# Mutating a minibinder against a transposase helix-turn-helix protein

The target is the Transposase Helix-turn-helix domain-containing protein from Cyanophyceae.

Target sequence: MNPTLEYIYNHPKETKRIIGITYEQLIKLIAKAQIIESEKKKAIAKTEKRLIKAGGVRKKNLTKEEEIILTLFYLHQIPTFQTLGINFGISESSANNIFHYWIDILRELLPASLLEQVKKKKKMNWNG

Starting binder: MSLSPEARRRLRRVRRHLRRNGPSKRDAIEQLEAHILYLYIVLDLTEEEQEELEEVLEQIEERLQ

A model of the two together, with the target as the first chain:
């Protein structure tokens, strides 16, 4: 287990200092994020139609919970992706991919008005 | 004025970090939006505070243009 995750596990009162939310908030967030991920995976499987044997779990250095912690660590501590990878025992590119994966999932937690306003601003950046 | 001084200070720190550490402007906007999500998660925002955050997001995104 990498040192950052081990520290959070052994020192739950320090969770907020390390990733910005309390341990109790983290547990709730993980549950919500996993539900959203499951819903997105169902949608993807439906459009693919072709299911190659579901042994498709990629090499897992980190659990889903640990990947969510990595994502919050990035947002709270604001490290480079290189430093993030070092802290979690993975490559810089893996840290980048994990962050973007979970941000797309966590973004769904925004209230609909805020999410829609953000999406509109991105589209308005293209000026036809 | 709903946003706490801590939230405003963090948004300024994040903006500075993204400008100094050189993601593309598009990537910086995306990461800034992710930090807004973080503030929503970290701060138990009222509806008024959520509206103020939306205004701050608009201002920050326009400045990153």
């Amino acid at each position: 287990m990498n040192p950052t995750l081990e520290y959070i596990y052994n020192h739950p009162k320090e969770t907020k200092r390390i990733i910005g939310i309390t341990y109790e908030q983290l547990i709730k967030l993980i549950a919500k994020a996993q539900i959203i991920e499951s819903e997105k995976k169902k949608a993807i499987a439906k459009t693919e139609k072709r299911l190659i044997k579901a042994g498709g779990v990629r090499k897992k250095n980190l659990t889903k919970e640990e990947e969510i912690i990595l994502t919050l660590f990035y947002l709270h501590q604001i490290p480079t992706f290189q430093t993030l990878g070092i802290n979690f025992g993975i490559s810089e590119s893996s840290a980048n991919n994990i962050f973007h994966y979970w941000i797309d999932i966590l973004r769904e937690l925004l209230p609909a008005s805020l999410l829609e306003q953000v999406k509109k601003k991105k589209k308005m950046n293209w000026n036809g | 004025m709903s946003l706490s001084p801590e939230a405003r200070r963090r948004l300024r720190r994040v903006r500075r970090h993204l400008r100094r550490n050189g993601p593309s402007k598009r990537d910086a906007i995306e990461q800034l939006e992710a930090h807004i999500l973080y503030l929503y998660i970290v701060l138990d925002l009222t509806e008024e505070e959520q509206e103020e955050l939306e205004e701050v997001l608009e201002q920050i995104e326009e400045r990153l243009q």

Every structure and every change in binding described here is computed, not measured.

## Ala34 to Leu and His35 to Asn

On the binder's second helix, Ala34 rests against target Ile103, and His35 against target Leu75. Which way does affinity move when they become Leu and Asn?

Downward, by prediction, so the starting design remains the baseline. The candidate cannot be placed reliably on the target. Leucine may crowd a tight spot, or asparagine may cover Leu75 poorly.

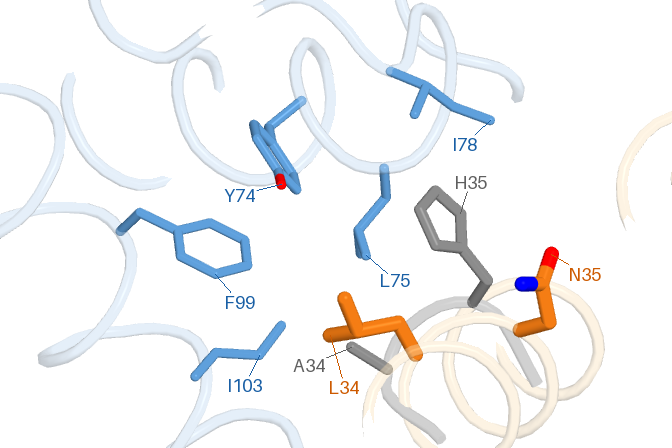
Ala34 to Leu and His35 to Asn near target Leu75 and Ile103, with old side chains gray, new ones orange and target residues blue. In every panel, a dashed line is a polar contact in that particular model; the text follows the consensus of the predictions, so the two can differ.

## Arg10 to His and Val14 to Ala

In the first helix, binder Arg10 lies against target His76 and hydrogen-bonds to the backbone there and at Leu75, while binder Val14 grazes target Ile78. Imagine His and Ala in their places: how does affinity compare?

It is predicted to be higher, and both mutations enter the baseline. His10 keeps the Leu75 bond and meets Ile78, which Ala14 still grazes. The binder shifts, bringing its His17 to target Thr80 and the Pro79 backbone, and its His35 to Ile78. Smaller side chains may let it settle better, though neither mutation can be credited alone.

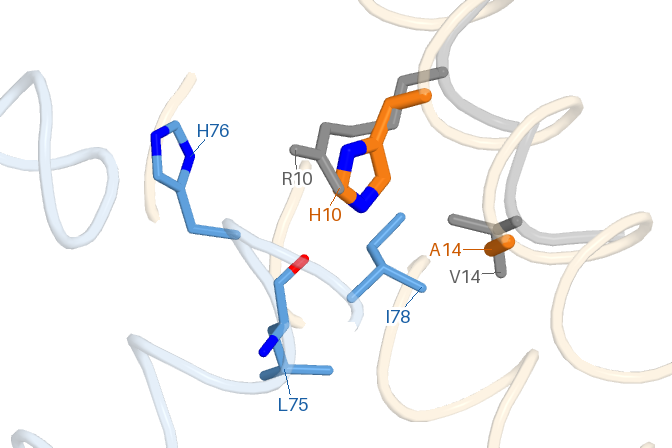
Arg10 to His and Val14 to Ala beside target Leu75, His76 and Ile78.

## His35 to Tyr and Leu37 to Ile

Binder His35 now touches target Leu75 and Ile78, and its helix neighbor Leu37 nestles among target Leu106, Arg107 and Leu110. Should we expect Tyr and Ile here to increase affinity?

No, a large decrease is expected, and the baseline stands. No trustworthy bound structure emerges. Tyrosine may be too big, or isoleucine's branch near the backbone may spoil the fit.

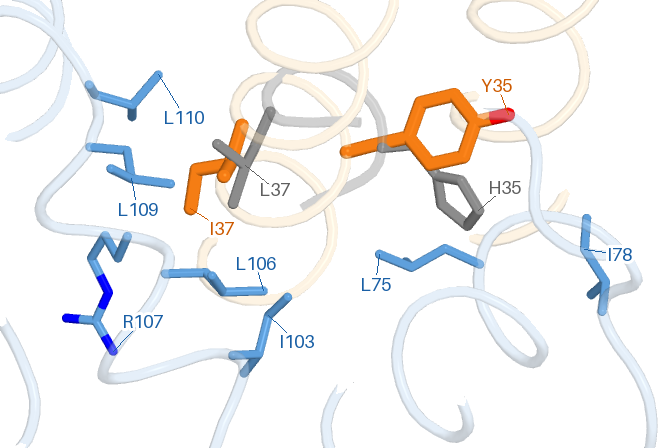
His35 to Tyr and Leu37 to Ile with target Leu75, Ile78, Leu106, Arg107 and Leu110.

## Ala34 to Val and Tyr40 to Ala

Along the second helix, Ala34 faces target Ile103 and Tyr40 covers target Leu110 and Pro111. Is a candidate with Val and Ala at these positions a downgrade?

Yes, a severe one in predicted binding, and it is dropped. Its placement is uncertain, but losing the ring plausibly removes hydrophobic contact, and valine adds bulk where room may be scarce.

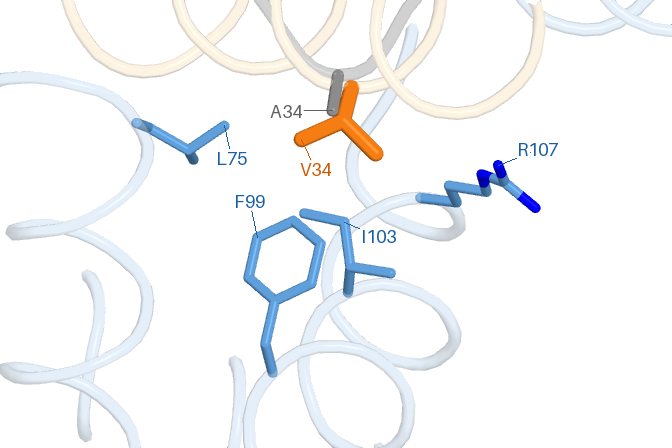
Ala34 to Val among target Leu75, Phe99, Ile103 and Arg107.

## Arg13 to Lys and Ala14 to Leu

Arg13, in the binder's first helix, hydrogen-bonds to the backbone of target Gln77 and leans on Ile78, which binder Ala14 only brushes. Would Lys13 with Leu14 be preferred for engaging the target?

No, the baseline is predicted to bind far better. Both positions keep their Ile78 contacts, and binder His10 gains one with target His76. However, the Gln77 bond disappears, as does the bond from binder His17 to the target's Pro79 backbone. Those losses may contribute, perhaps because lysine lacks arginine's reach or leucine nudges the helix.

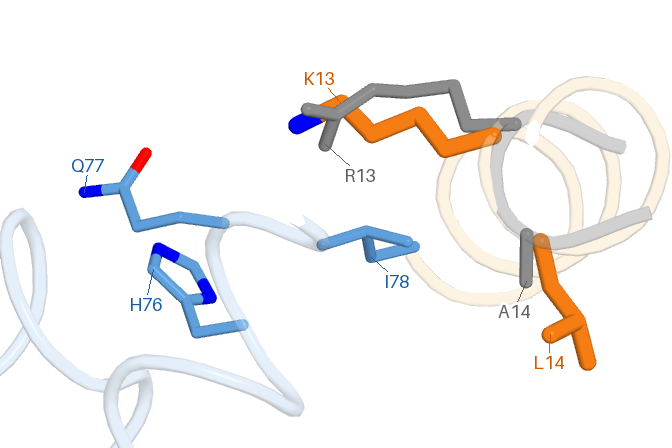
Arg13 to Lys and Ala14 to Leu near target His76, Gln77 and Ile78.

## Val56 to Ile

Val56, on the binder's third helix, makes no lasting contact with the target. In which direction does Ile shift affinity?

Neither: predicted affinity is about the same, and Val stays. A hydrogen bond appears between binder Glu58 and target Gln117, but Ile56 itself remains unengaged, probably why its extra carbon matters little.

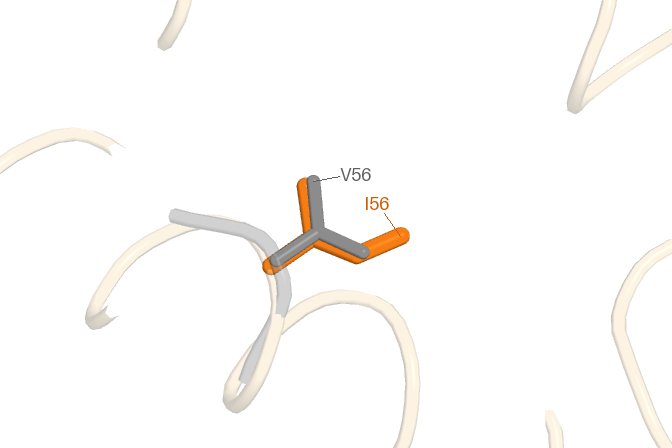
Val56 to Ile, with no target residue near enough to draw.

## His10 to Ile

Binder His10 bonds to the backbone of target Leu75 and sits against Ile78. Suppose Ile here is the only difference from the baseline: how would affinity compare?

It is computed to be far lower, so His stays. The candidate finds no convincing bound position. Isoleucine's side chain cannot donate a hydrogen bond, whereas histidine and arginine can, suggesting that this bond helps anchor the first helix.

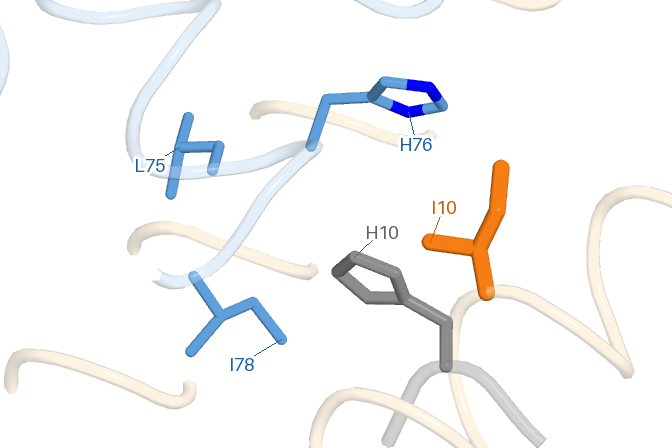
His10 to Ile beside target Leu75, His76 and Ile78.

## His17 to Met and Tyr38 to Asn

First-helix His17 lies along target Ile78, Pro79 and Thr80, bonding to the Pro79 backbone. Second-helix Tyr38 contacts target Leu75 and His76, hydrogen-bonding to the latter. Are Met and Asn expected to raise affinity?

No, a steep fall is expected, and neither is kept. There is no dependable complex to inspect. Each mutation removes a ring that both fills space and hydrogen-bonds, so either could be responsible.

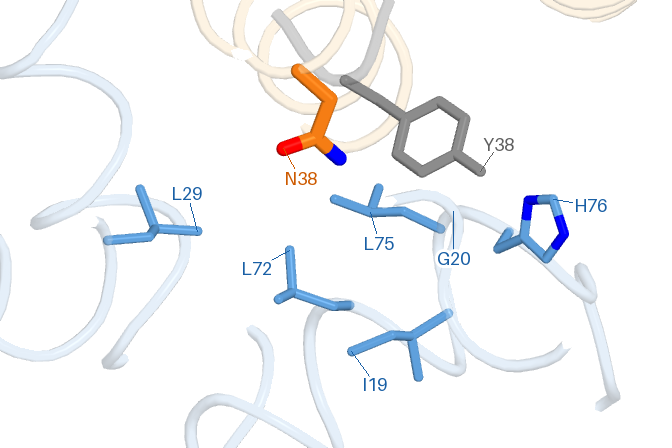
Tyr38 to Asn near target Ile19, Gly20, Leu75 and His76.

## Gln31 to Met and Leu37 to Lys

In the second helix, Gln31 hydrogen-bonds to target Tyr74 and touches both it and Phe99, while binder Leu37 meets target Leu106, Arg107 and Leu110. Should Met31 with Lys37 count as a downgrade?

Yes, predicted binding is much worse, and the baseline holds. The new contacts cannot be modelled with confidence. Methionine gives up the amide, and lysine would put a positive charge among leucines and beside an arginine, both plausible costs.

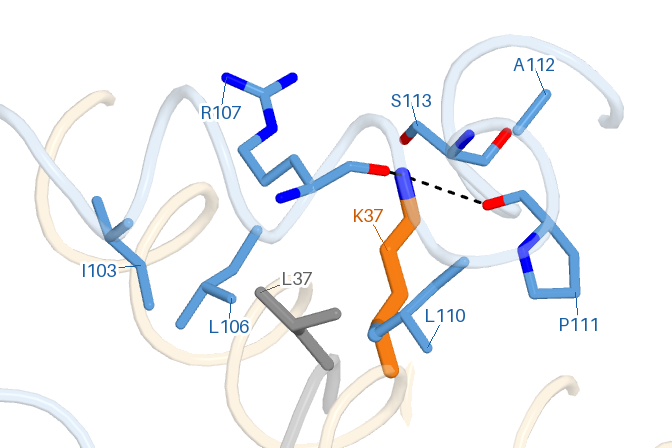
Leu37 to Lys among target Leu106, Arg107 and Leu110.

## Glu61 to Ala

Glu61, late in the binder's third helix, has no consistent partner on the target. Would Ala be preferred?

No, neither version is predicted to bind better, and Glu remains. Ala61 has no partner either, which probably explains the tie, although binder Glu54 picks up a hydrogen bond to target Ser113.

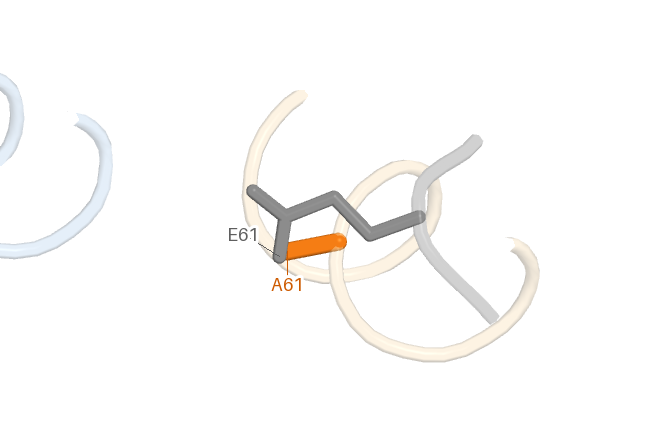
Glu61 to Ala, with the old binder overlaid on the new pose and no target residue close enough to draw.

## Glu33 to Ser

Second-helix Glu33 makes only glancing contact with target Arg107 and Val118. Which way does Ser move affinity?

Upward, in the prediction, and Ser33 joins the baseline. It sits against Val118, while binder Gln31 reaches target Phe81, binder Ile60 meets target Lys121, and binder Glu54 bonds to target Ser113. Trimming a long, charged side chain may let the surfaces close together.

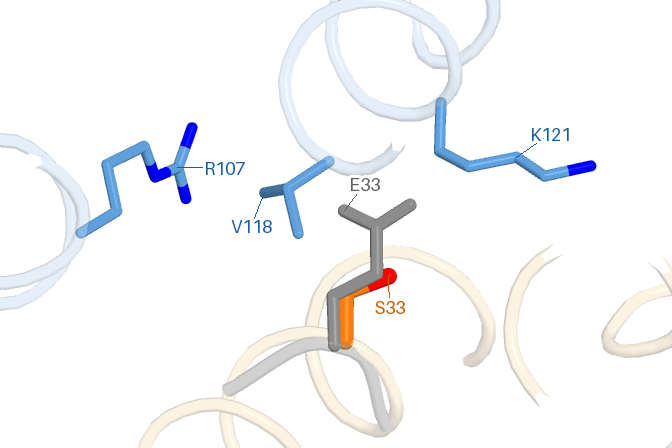
Glu33 to Ser near target Arg107, Val118 and Lys121.

## Glu58 to Arg

Third-helix Glu58 skims target Gln117 and Lys121. Picture the baseline with only this residue changed to Arg: how does its affinity compare?

It is predicted to be lower, so Glu stays. Arg58 skims the same residues, but binder His17 loses its close fit against target Pro79, as does binder Gln31 against target Tyr74 and Phe81. Repulsion from Lys121 may unsettle the binder.

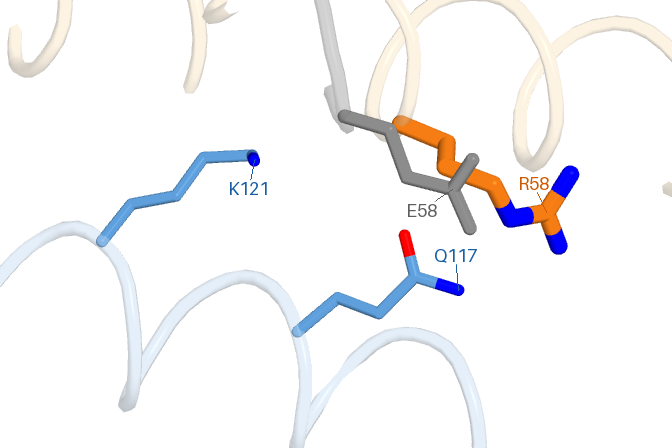
Glu58 to Arg beside target Gln117 and Lys121.

## Asp27 to Lys and Val42 to Thr

Toward opposite ends of the second helix, Asp27 lightly touches target His100 and Val42 rests on target Gly20 and Ile21. Do we expect Lys and Thr to increase affinity?

No, we expect a decrease, and both are discarded. Lys27 holds no contact, Thr42 keeps valine's partners, and binder Gln31 no longer lies snugly against target Tyr74. Either the charge reversal or a hydroxyl beside nonpolar Ile21 could be the cost.

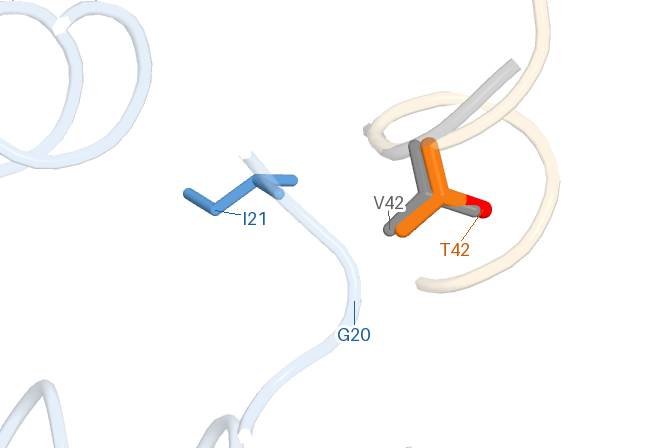
Val42 to Thr against target Gly20 and Ile21.

## His10 to Phe

Binder His10 offers a ring to target Ile78 and a hydrogen bond to the target's Leu75 backbone. Is Phe a downgrade?

Yes, a large one by prediction, and His is retained. Phe10 presses on Leu75 and Ile78 without the bond. Binder Tyr38 gains a bond to the target's Ile19 backbone and binder Tyr40 meets target Leu114, but third-helix Leu57 and Ile60 lose contact with target Gln117, Val118 and Lys121. As with isoleucine, nonpolar bulk seems a poor substitute for a hydrogen-bond donor.

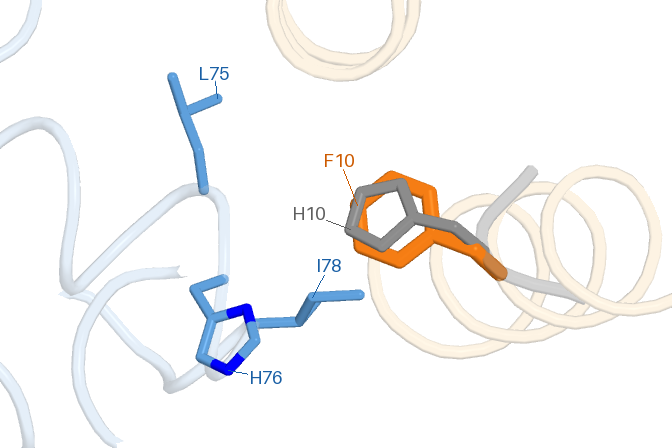
His10 to Phe with target Leu75, His76 and Ile78.

## Asp27 to Glu and Glu30 to Phe

Early in the second helix, Asp27 just reaches target His100, and Glu30 sits near target Asp104, another negative charge. Would Glu27 with Phe30 be preferred over the baseline?

Yes, it is predicted to bind better and becomes the baseline. Glu27 hydrogen-bonds to His100, and Phe30 settles against target Phe99, His100 and Ile103, though binder Gln31 leaves target Phe81. Longer reach, relief of repulsion and new hydrophobic contact may all help, but their shares cannot be separated.

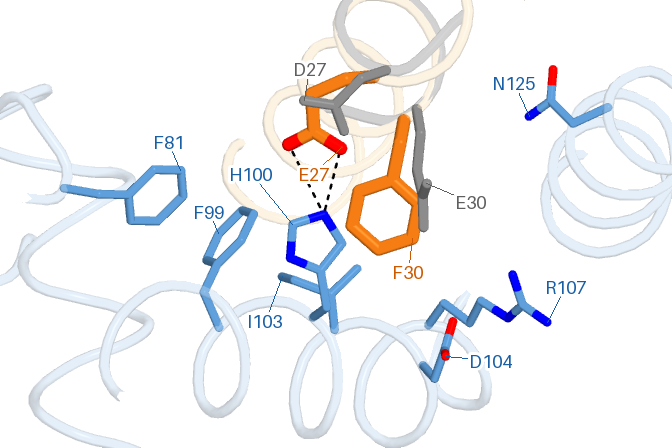
Asp27 to Glu and Glu30 to Phe near target Phe99, His100, Ile103 and Asp104.

## Arg13 to Leu and Phe30 to Met

Binder Arg13 leans on target Ile78, and binder Phe30 covers target Phe99, His100 and Ile103. Where does affinity go with Leu and Met?

Sharply downward, by prediction, leaving the baseline unchanged. Leu13 hardly reaches Ile78. Met30 gives up the ring's contacts, while its backbone and binder Ser33 hydrogen-bond to target Arg107. Those bonds apparently cannot repay the contact lost across the two sites.

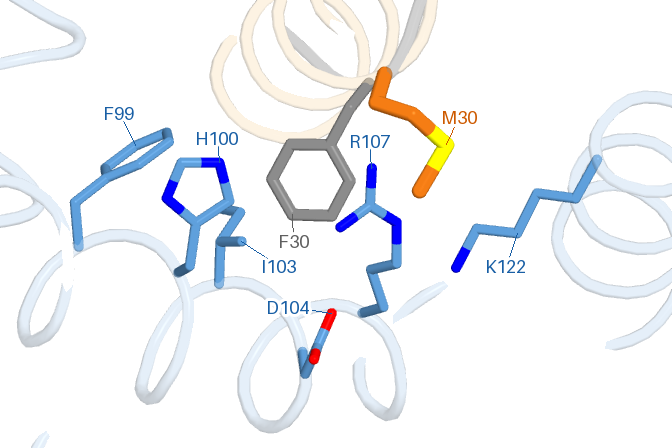
Phe30 to Met with target Phe99, His100, Ile103 and Arg107.

## Gln50 to Arg

Third-helix Gln50 brushes target Pro111 and Leu114. How would an otherwise identical binder with Arg here compare?

Its predicted affinity is lower, so Gln is kept. Arg50 makes no persistent contact, and losing so light a touch does not clearly explain the decline.

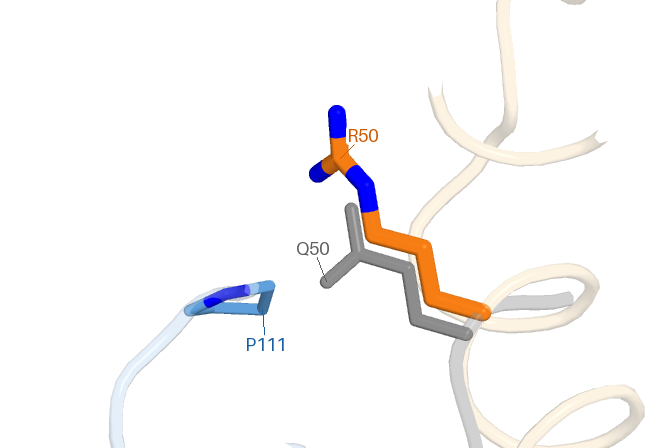
Gln50 to Arg near target Pro111.

## Ile60 to Tyr

Ile60, in the binder's third helix, lies against target Lys121. Is Tyr expected to increase affinity?

Yes, an increase is expected, and the mutation is kept. Yet Tyr60 has no stable contact with the target, so its contacts leave the gain unexplained.

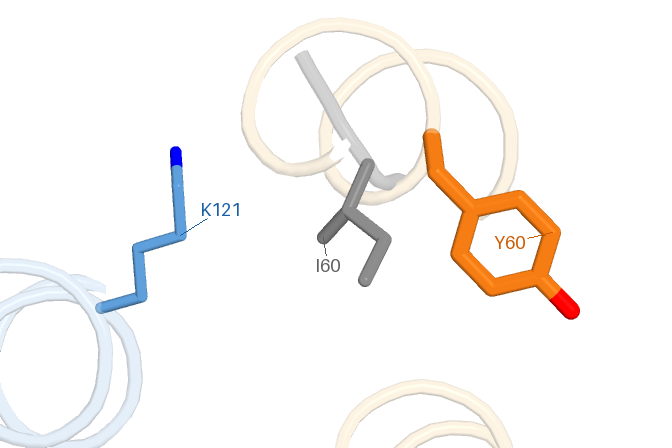
Ile60 to Tyr near target Lys121.

## What this target wants from a binder

The best design carries Arg10 to His, Val14 to Ala, Asp27 to Glu, Glu30 to Phe, Glu33 to Ser and Ile60 to Tyr. It is predicted to bind far better than the start, with a confidently modelled interface.

Final binder: MSLSPEARRHLRRARRHLRRNGPSKREAIFQLSAHILYLYIVLDLTEEEQEELEEVLEQYEERLQ

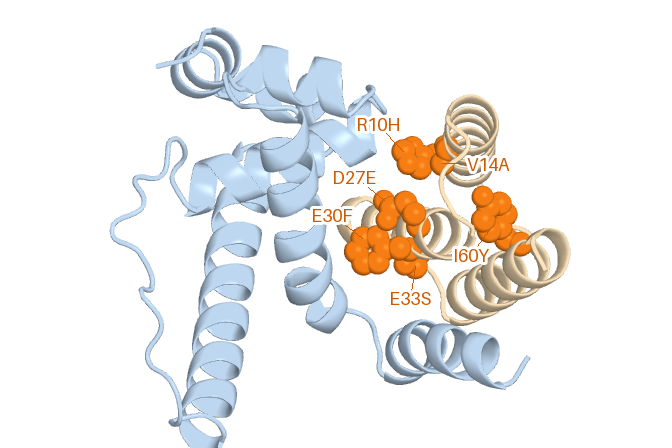
The final complex, with the target pale blue, the binder pale orange and side chains that differ from the start as orange spheres.

The binder's second helix carries most of the interface. The predictions favor aromatic Phe30 against target Phe99, His100 and Ile103, together with Glu27 bonding to His100, and a small Ser33 against target Val118. They also favor keeping the binder's polar Gln31, small Ala34, nonpolar Leu37 and Val42, and the rings of His35, Tyr38 and Tyr40, although that evidence comes from paired mutations.

On the first helix, which meets the target from Leu75 to Ile78, they favor hydrogen-bonding His10 alongside small Ala14, with Arg13 and His17 retained. On the third they favor Tyr60, for unclear reasons, in a design where acidic Glu54 bonds to target Ser113 and Glu61 forms a salt bridge with target Lys121.

The predictions argue against nonpolar replacements at binder position 10, arginine at 50 or 58 and, more tentatively, added bulk at 34 and 35, a charge at 37, or the removal of rings that lie against the target.